# Minibinder variants against MraZ

The target is the transcriptional regulator MraZ from Mycoplasmatota.

Target sequence: MYGKYPRTIDSKNRVMLPSKLRDNLGSKFYMTIGMENMVELRSQSEFNNFASKLNQQSNFDPKARMLKRLWLGNTQEIETDSQGRFVIPKQFLDKAAIQKDVIFVGMGNLVELWSLEKLTAYDEEISVEEMNAAAMHLADKDF

Starting binder sequence: SYAGLSPAEKRAMKEATDRQAEALLARLDRLIDEAKSGEDFAEYFRAWQMVARSLVKTVSELEQ

Here is the predicted structure of the unmutated complex.
Amino acid sequence: MYGKYPRTIDSKNRVMLPSKLRDNLGSKFYMTIGMENMVELRSQSEFNNFASKLNQQSNFDPKARMLKRLWLGNTQEIETDSQGRFVIPKQFLDKAAIQKDVIFVGMGNLVELWSLEKLTAYDEEISVEEMNAAAMHLADKDF
Amino acid sequence: SYAGLSPAEKRAMKEATDRQAEALLARLDRLIDEAKSGEDFAEYFRAWQMVARSLVKTVSELEQ
């Protein structure tokens, strides 16, 4: 599911999972830290698929080991409560620089959870055209 | 330039940009699956995230 959903965390570090993302993630899902220091959320099946792809990389590749530590070694299983809220563990709040205002970004098989302040600043620095041009350059590489 | 376009031209450009982003995501999915090194995996996945976010940004801005 694609979309942006601003939320606030409460005094117990809980946040309401947007209802439009609930069908994708389910009541139990995995939380990791992404390469750009945001929170990444995946359903159990999507996490298993992502982990399988990453685990195809050789353990003798130092970069691959670092990525496995980042994405797989910092994994937390998360369950929503009866009201659809979940707790963001402190280690994730700290790493993502989240204080109170957050935004969920639904990107199909991946949901990102950002500090609203941080994502707003990030978006102001990069245009859609610049993002697509950089990706096109990488996608046009022939291996 | 986007700024000098009529409403109809803006809609057409938006649709073309969305198709380009979707095509890029499909190519990057294949590149991630076929990545031969951790460096390539990281580079392709980062690009995938950038393109996917750009698609969300475009849709959200136009719907408001």
């Amino acid at each position: 599911m694609y979309g942006k959903y601003p939320r606030t965390i409460d005094s117990k570090n809980r946040v309401m999972l947007p209802s439009k993302l609930r069908d994708n993630l389910g009541s139990k899902f995995y939380m990791t830290i992404g390469m750009e220091n945001m929170v990444e959320l995946r359903s159990q099946s999507e996490f298993n698929n992502f982990a399988s792809k990453l685990n195809q990389q050789s353990n003798f590749d130092p970069k691959a080991r670092m990525l496995k530590r980042l994405w797989l070694g910092n994994t937390q299983e998360i369950e929503t409560d009866s009201q659809g809220r979940f707790v963001i563990p402190k280690q994730f709040l700290d790493k993502a620089a989240i204080q109170k205002d957050v935004i969920f970004v639904g990107m199909g098989n991946l949901v990102e959870l950002w500090s609203l302040e941080k994502l707003t600043a990030y978006d102001e620095e990069i245009s859609v055209e610049e993002m697509n041009a950089a990706a096109m350059h990488l996608a046009d590489k022939d291996f | 330039s986007y700024a000098g376009l009529s409403p109809a031209e803006k809609r057409a450009m938006k649709e073309a940009t969305d198709r380009q982003a979707e095509a890029l995501l499909a190519r990057l999915d294949r590149l991630i699956d076929e990545a031969k090194s951790g460096e390539d995996f990281a580079e392709y996945f980062r690009a995938w995230q950038m393109v996917a976010r750009s698609l969300v940004k475009t849709v959200s801005e136009l719907e408001q």

Every structure and every statement about binding here comes from computation, not measurement.

## Helix 2 and its partners on the target

The first variant is G38E+F45L. Binder G38 makes backbone hydrogen bonds to target Q57 and D61, and binder F45 rests against target M35, F50 and W71. For this variant, the interface is predicted to bind far worse. No reliable complex emerges. Glutamate may crowd the target and repel its D61, while leucine may underfill the aromatic site.

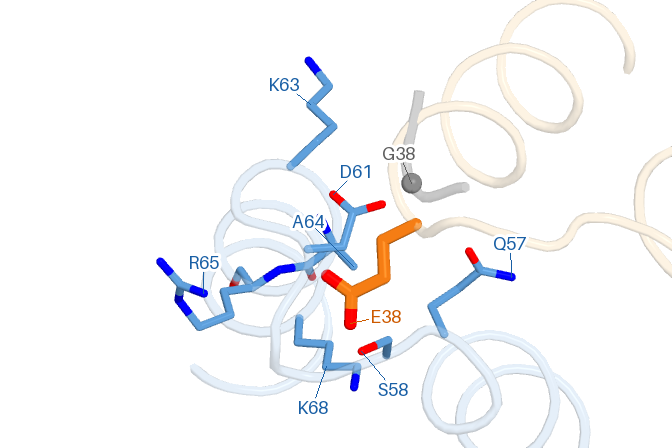
G38E on the parent's pose near target Q57 and D61, with the old side chain gray, the new one orange and target residues blue. Dashes in these pictures mark polar contacts in a single prediction; the text follows the consensus of the predictions, so the two can differ.

L31I+Y44S+Q49D also modifies the starting binder. Its L31 contacts target A139, its Y44 grazes target L138, and its Q49 hydrogen-bonds to target E40 and E112 while lying against M107 and L110. As modeled, the combination appears to impair binding severely, leaving the pose uncertain. Aspartate plausibly replaces a hydrogen-bond donor with a negative charge facing those glutamates.

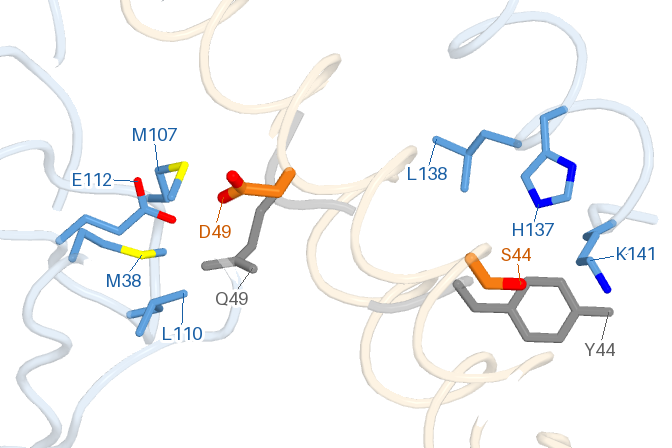
Q49D and Y44S with target M107, L110, E112, H137 and L138.

In D18L+D29Q+A47Q, neither binder aspartate has a lasting target contact, and binder A47 only brushes target A135 and L138. The variant is predicted to be affinity-enhancing and becomes the parent sequence. Binder Q47 now packs against target L138, while L18 and Q29 stay unengaged. Binder Q20, L24 and E43 lose packing with target M136, N132 and L138, respectively. Longer reach at 47 or reduced negative charge could explain the gain.

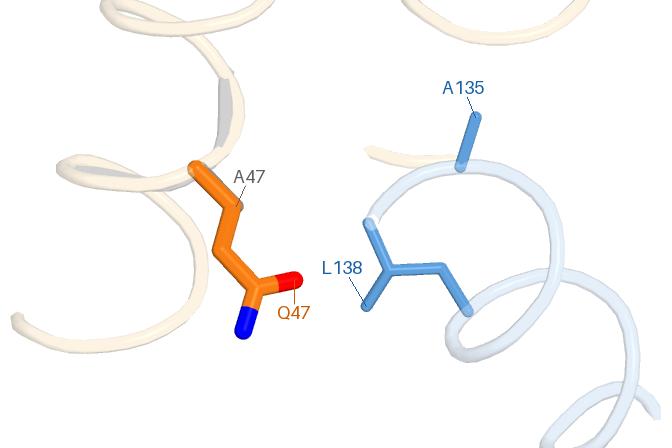
A47Q with target A135 and L138.

A21L+Q47D+W48Y replaces binder A21, which has no steady partner, Q47, on target L138, and W48, on target M107 and L110. The interface is expected to bind worse. Binder D47 keeps its contact, L21 skims target N132 and A135, and R27 gains a hydrogen bond to the target A139 backbone. Binder Y48 scarcely reaches target M107, suggesting that the smaller ring covers this hydrophobic patch poorly.

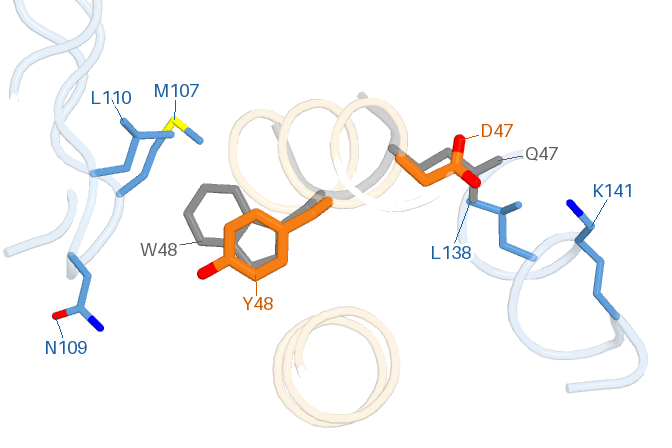
W48Y and Q47D with target M107, L110 and L138.

L25N+F45Q+S54R changes binder L25, lightly touching target Y2, F45, in its hydrophobic site, and S54, against target M131. In the model, these substitutions greatly impair binding. Binder N25 and R54 retain the old contacts, and L31 and Q47 pick up target K141 and A134, respectively. Binder Q45 keeps target W71 but loses M35 and F50, so a polar amide in this greasy site is the likely cost.

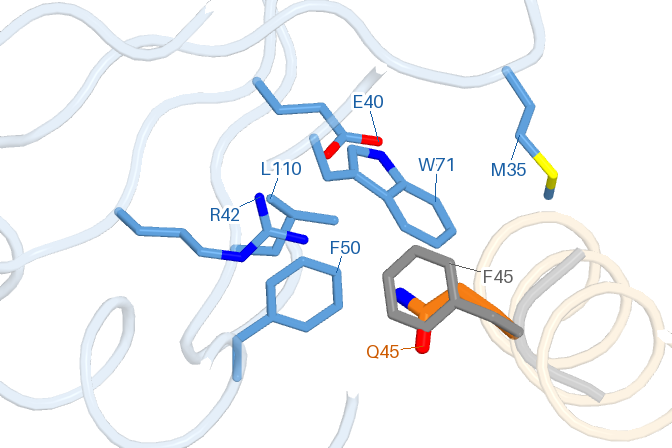
F45Q with target M35, F50 and W71.

F45Q+Q47D alters the binder ring beside target M35, F50 and W71 and the glutamine on target L138. It is predicted to be strongly affinity-lowering. The binder has no dependable placement, consistent again with position 45 needing a nonpolar side chain.

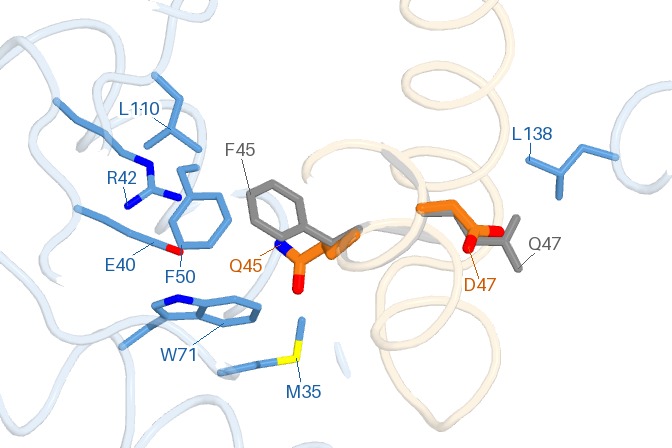
F45Q and Q47D on the parent's pose with target M35, F50, W71 and L138.

A21L+W48Y pairs the unengaged binder A21 with W48, which covers target M107 and L110. The modeled interface binds far worse. Binder L21 finds no partner, and Y48 again hardly meets target M107. Binder F45 gains target L110, but R53 loses its hydrogen bond to target Y122. Q47D is thus unnecessary for a loss, though the contacts do not clearly explain why the loss is larger without it.

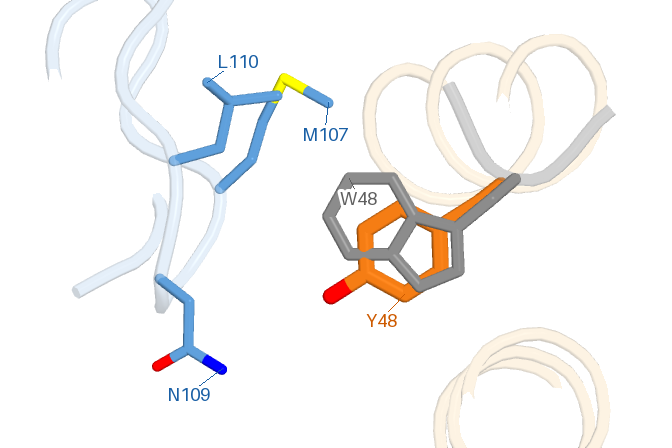
W48Y with target M107, N109 and L110.

S37D+W48Y combines the same tryptophan substitution with one at binder loop residue S37, whose backbone hydrogen-bonds to target Q57. The pair appears to impair computed binding. Binder D37 sits near the like-charged target D61, Y48 remains marginal, and T17 gains target M131. Repulsion may contribute, but the recurring W48Y suggests that tryptophan's broad surface matters, although it is never changed alone.

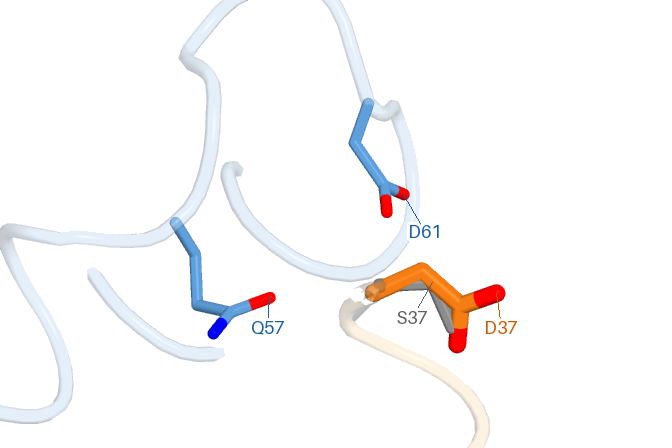
S37D with target Q57 and D61.

A21L+F45Q replaces the contact-free binder A21 and F45, the partner of target M35, F50 and W71. The prediction is a steep fall in affinity, with no trustworthy pose. F45Q has now accompanied large losses in different combinations, making removal of the ring the likeliest cause.

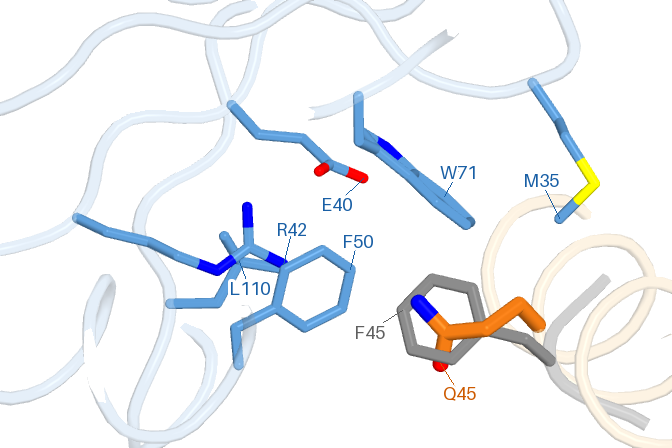
F45Q with target M35, F50 and W71.

## The helical faces and the connecting loop

F41T+R46E+L55R acts along binder helix 2. F41 nestles among target F50, K53, L54 and W71, R46 grazes target M35, and L55 contacts target Y2. The interface is predicted to bind far worse, and the complex is unresolved. Threonine probably leaves an aromatic site underfilled, though the charge changes could also be responsible.

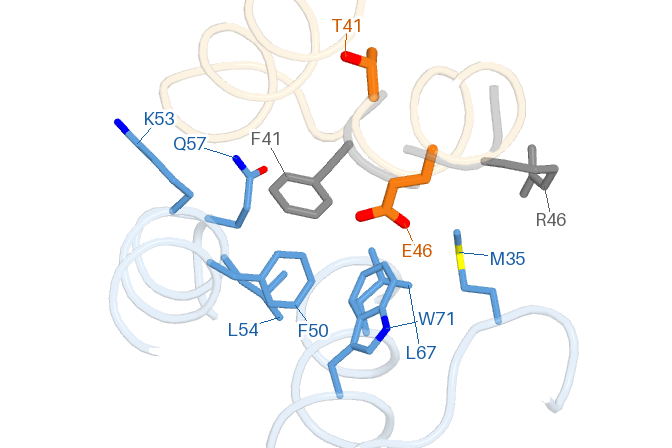
F41T and R46E on the parent's pose with target M35, F50, L54 and W71.

A35K+V51A changes binder A35, whose backbone hydrogen-bonds to target Q57, and V51, which lacks a stable target contact. As modeled, it impairs binding sharply and gives no credible pose. The old contacts explain little, since lysine could in principle keep a backbone bond. Altered loop geometry or helix packing is possible.

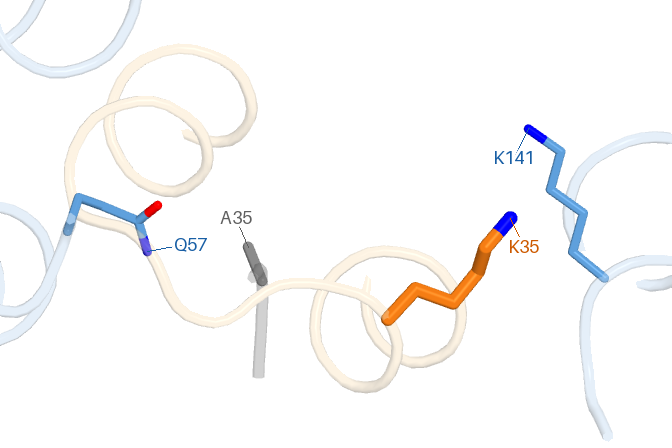
A35K on the parent's pose with target Q57 and K141.

In D33L+R53M+S54Q, binder D33 starts against target K53 and binder S54 against target M131. Binder R53 forms salt bridges with target E36 and E112, hydrogen-bonds to Y122, and lies along M107 and W114. The variant is computed to be strongly affinity-lowering, without a settled pose. Methionine can mimic arginine's nonpolar stem but not its charge, a plausible reason for the loss.

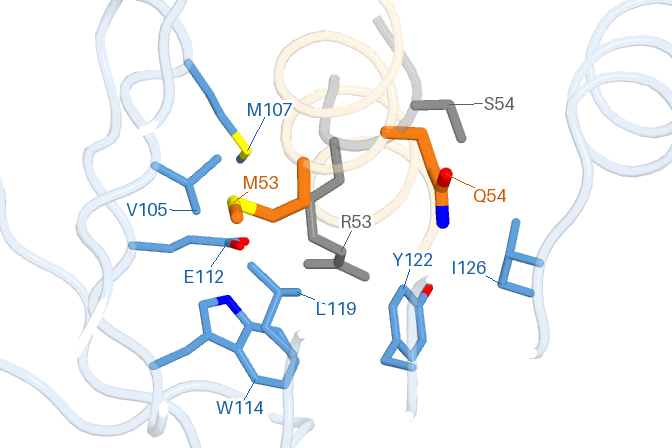
R53M and S54Q on the parent's pose with target M107, E112, W114 and Y122.

F45M+R53A replaces both the binder ring against target F50 and W71 and the arginine bridging target E36 and E112. The expected binding is far worse, and no convincing complex forms. Alanine cannot make the salt bridges, and flexible methionine may substitute poorly for a flat ring. Either could suffice.

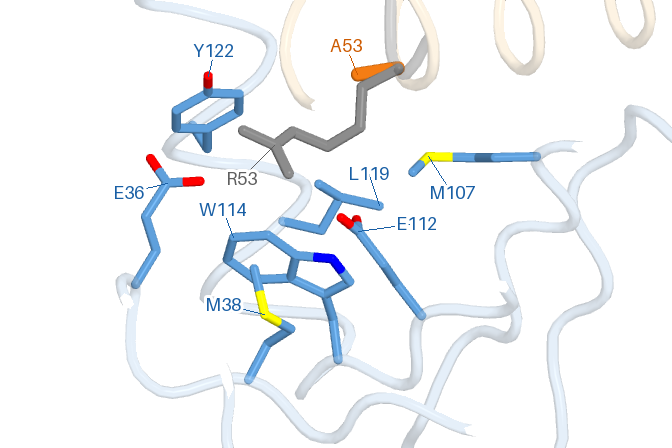
R53A on the parent's pose with target E36, E112, W114 and Y122.

L25S+R53Q changes binder L25, at the edge of target Y2, and the same salt-bridging R53. The model indicates badly impaired binding and an uncertain pose. Glutamine can hydrogen-bond but is shorter and neutral. Together with the methionine and alanine variants, this suggests that the acidic site wants a positive charge.

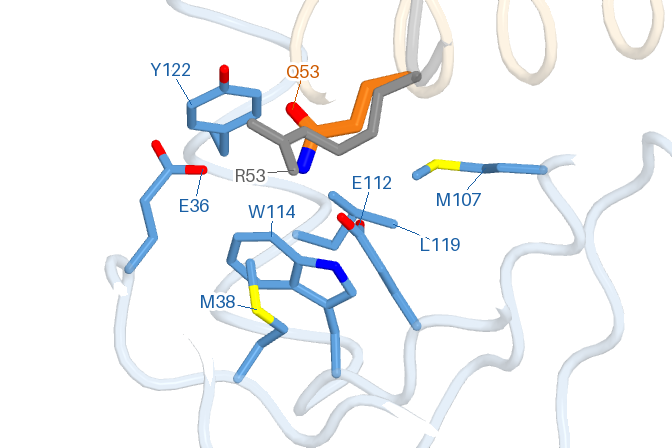
R53Q on the parent's pose with target E36, E112, W114 and Y122.

A35G+A42L replaces binder A35, backbone-bonded to target Q57, and binder A42, against target L67. It is predicted to lower affinity greatly, and the binder cannot be placed reliably. Leucine may be too bulky for this close approach, while glycine may loosen the loop.

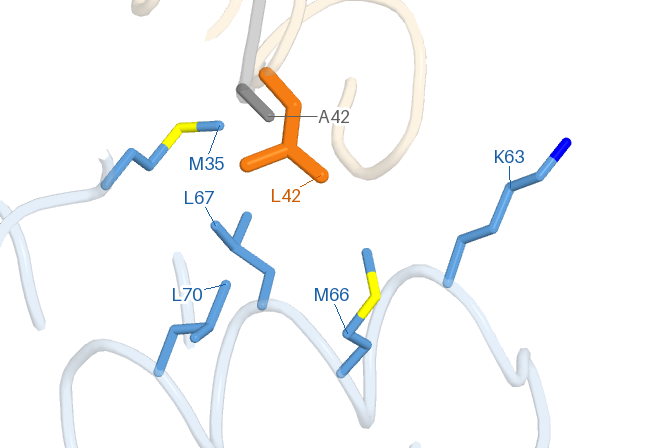
A42L with target K63, M66, L67 and L70.

## Helix 1 and the target's N-terminal strand

L25N+E34Q changes binder L25, which just reaches target Y2, and E34, which has no persistent partner. The interface is predicted to bind far better, and this variant becomes the parent sequence. Binder N25 lightly touches target Y2 and N109, while Q34 stays free. Binder L18, A21 and E22 now pack against target Y2, as L55 leaves it and S37 loses its backbone bond to target Q57.

Helix 1 seems to settle differently around the tyrosine, and removing an acid may also help. Neither substitution is isolated, and L25N did not rescue the earlier variant containing F45Q and S54R.

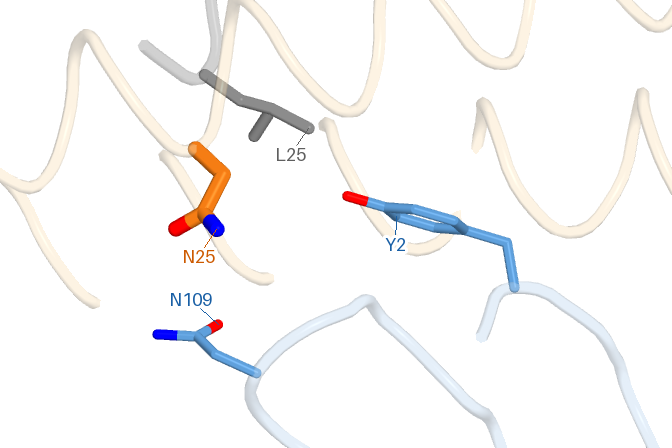
L25N with target Y2 and N109.

E22A+S37A+K57W replaces binder E22, now on target Y2, S37, faintly touching target Q57 and D61, and K57, grazing target K4. As modeled, it impairs binding heavily. Binder W57 packs against target K4 and L119, and R46 gains target M35, but A22 loses the tyrosine. Binder A37 barely meets target Q57, G38 and F41 lose their interactions with it, and L31 loses target L138. The added bulk may shift the binder at the expense of distant contacts.

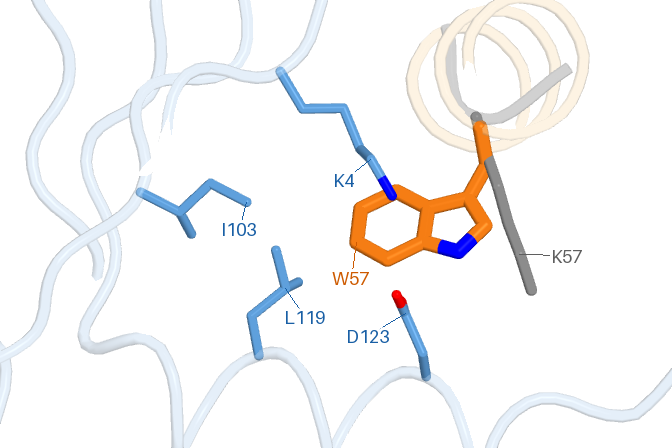
K57W with target K4, I103, L119 and D123.

## The aromatic and acidic sites

L24I+F41Y+V51F changes binder L24, skimming target L138, F41, among target F50, L54, Q57 and W71, and V51, now against target M131, A134 and A135. The variant is predicted to be strongly affinity-lowering, with no dependable pose. Although the substitutions look conservative, the hydroxyl at 41 or the ring at 51 may not fit these close-packed sites.

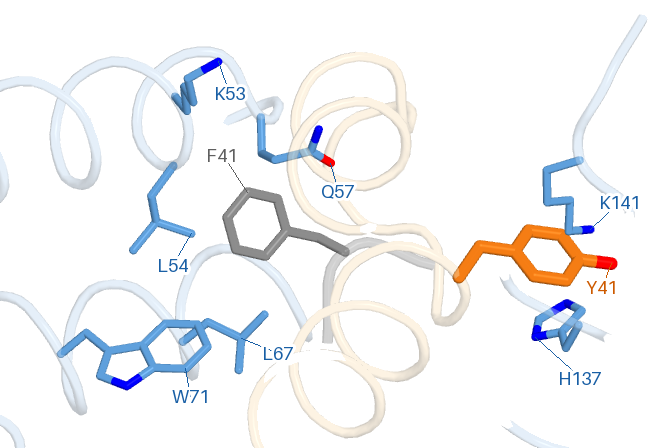
F41Y on the parent's pose with target L54, Q57 and W71.

R46N+Q49V replaces binder R46, at the margin of target M35 and E36, and Q49, hydrogen-bonded to target E40 and E112. The computed interface binds far worse and has no well-defined pose. Valine, like aspartate earlier, lacks the amide that donates to those glutamates, which probably matters, though losing the charge at 46 may contribute.

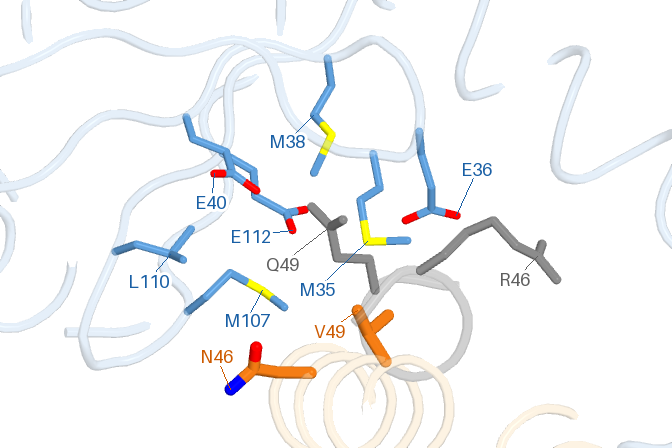
Q49V and R46N with target E36, E40, M107 and E112.

## What the target favors

The best design carries D18L+L25N+D29Q+E34Q+A47Q and is predicted to bind far better than the start, with a confidently modeled interface.

Final binder sequence: SYAGLSPAEKRAMKEATLRQAEALNARLQRLIDQAKSGEDFAEYFRQWQMVARSLVKTVSELEQ

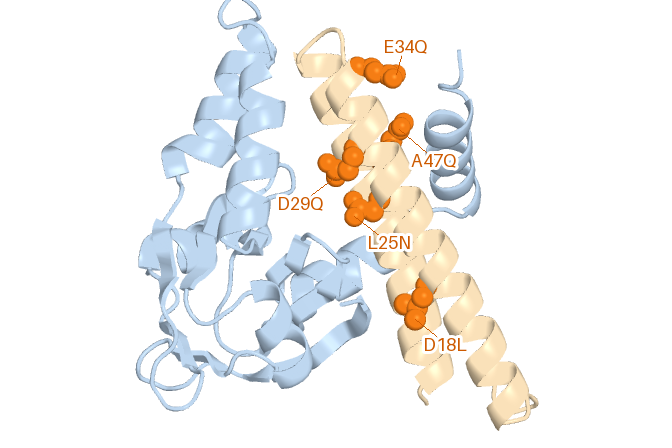
The final complex, with the target pale blue, the binder pale orange and side chains that differ from the start as orange spheres.

Because substitutions always come in groups, preferences at single positions are inferences. The predictions favor keeping the core of binder helix 2: phenylalanines at 41 and 45 against target F50 and W71, and tryptophan at 48 over target M107 and L110. The target's acidic patch is best met by binder glutamine at 49, donating to target E40 and E112, and arginine at 53, pairing with target E36 and E112.

Around that core, they favor small binder residues at 35, 38 and 42, valine at 51, and glutamine at 47 against target H137 and L138. Binder helix 1 does best when it packs around target Y2 and has neutral residues in place of the acids at 18, 29 and 34. The changes to avoid, by these predictions, are smaller or more polar replacements for the core aromatics, loss of the charge at binder 53, new acids near target D61, E40 or E112, and extra bulk where the chains already sit close.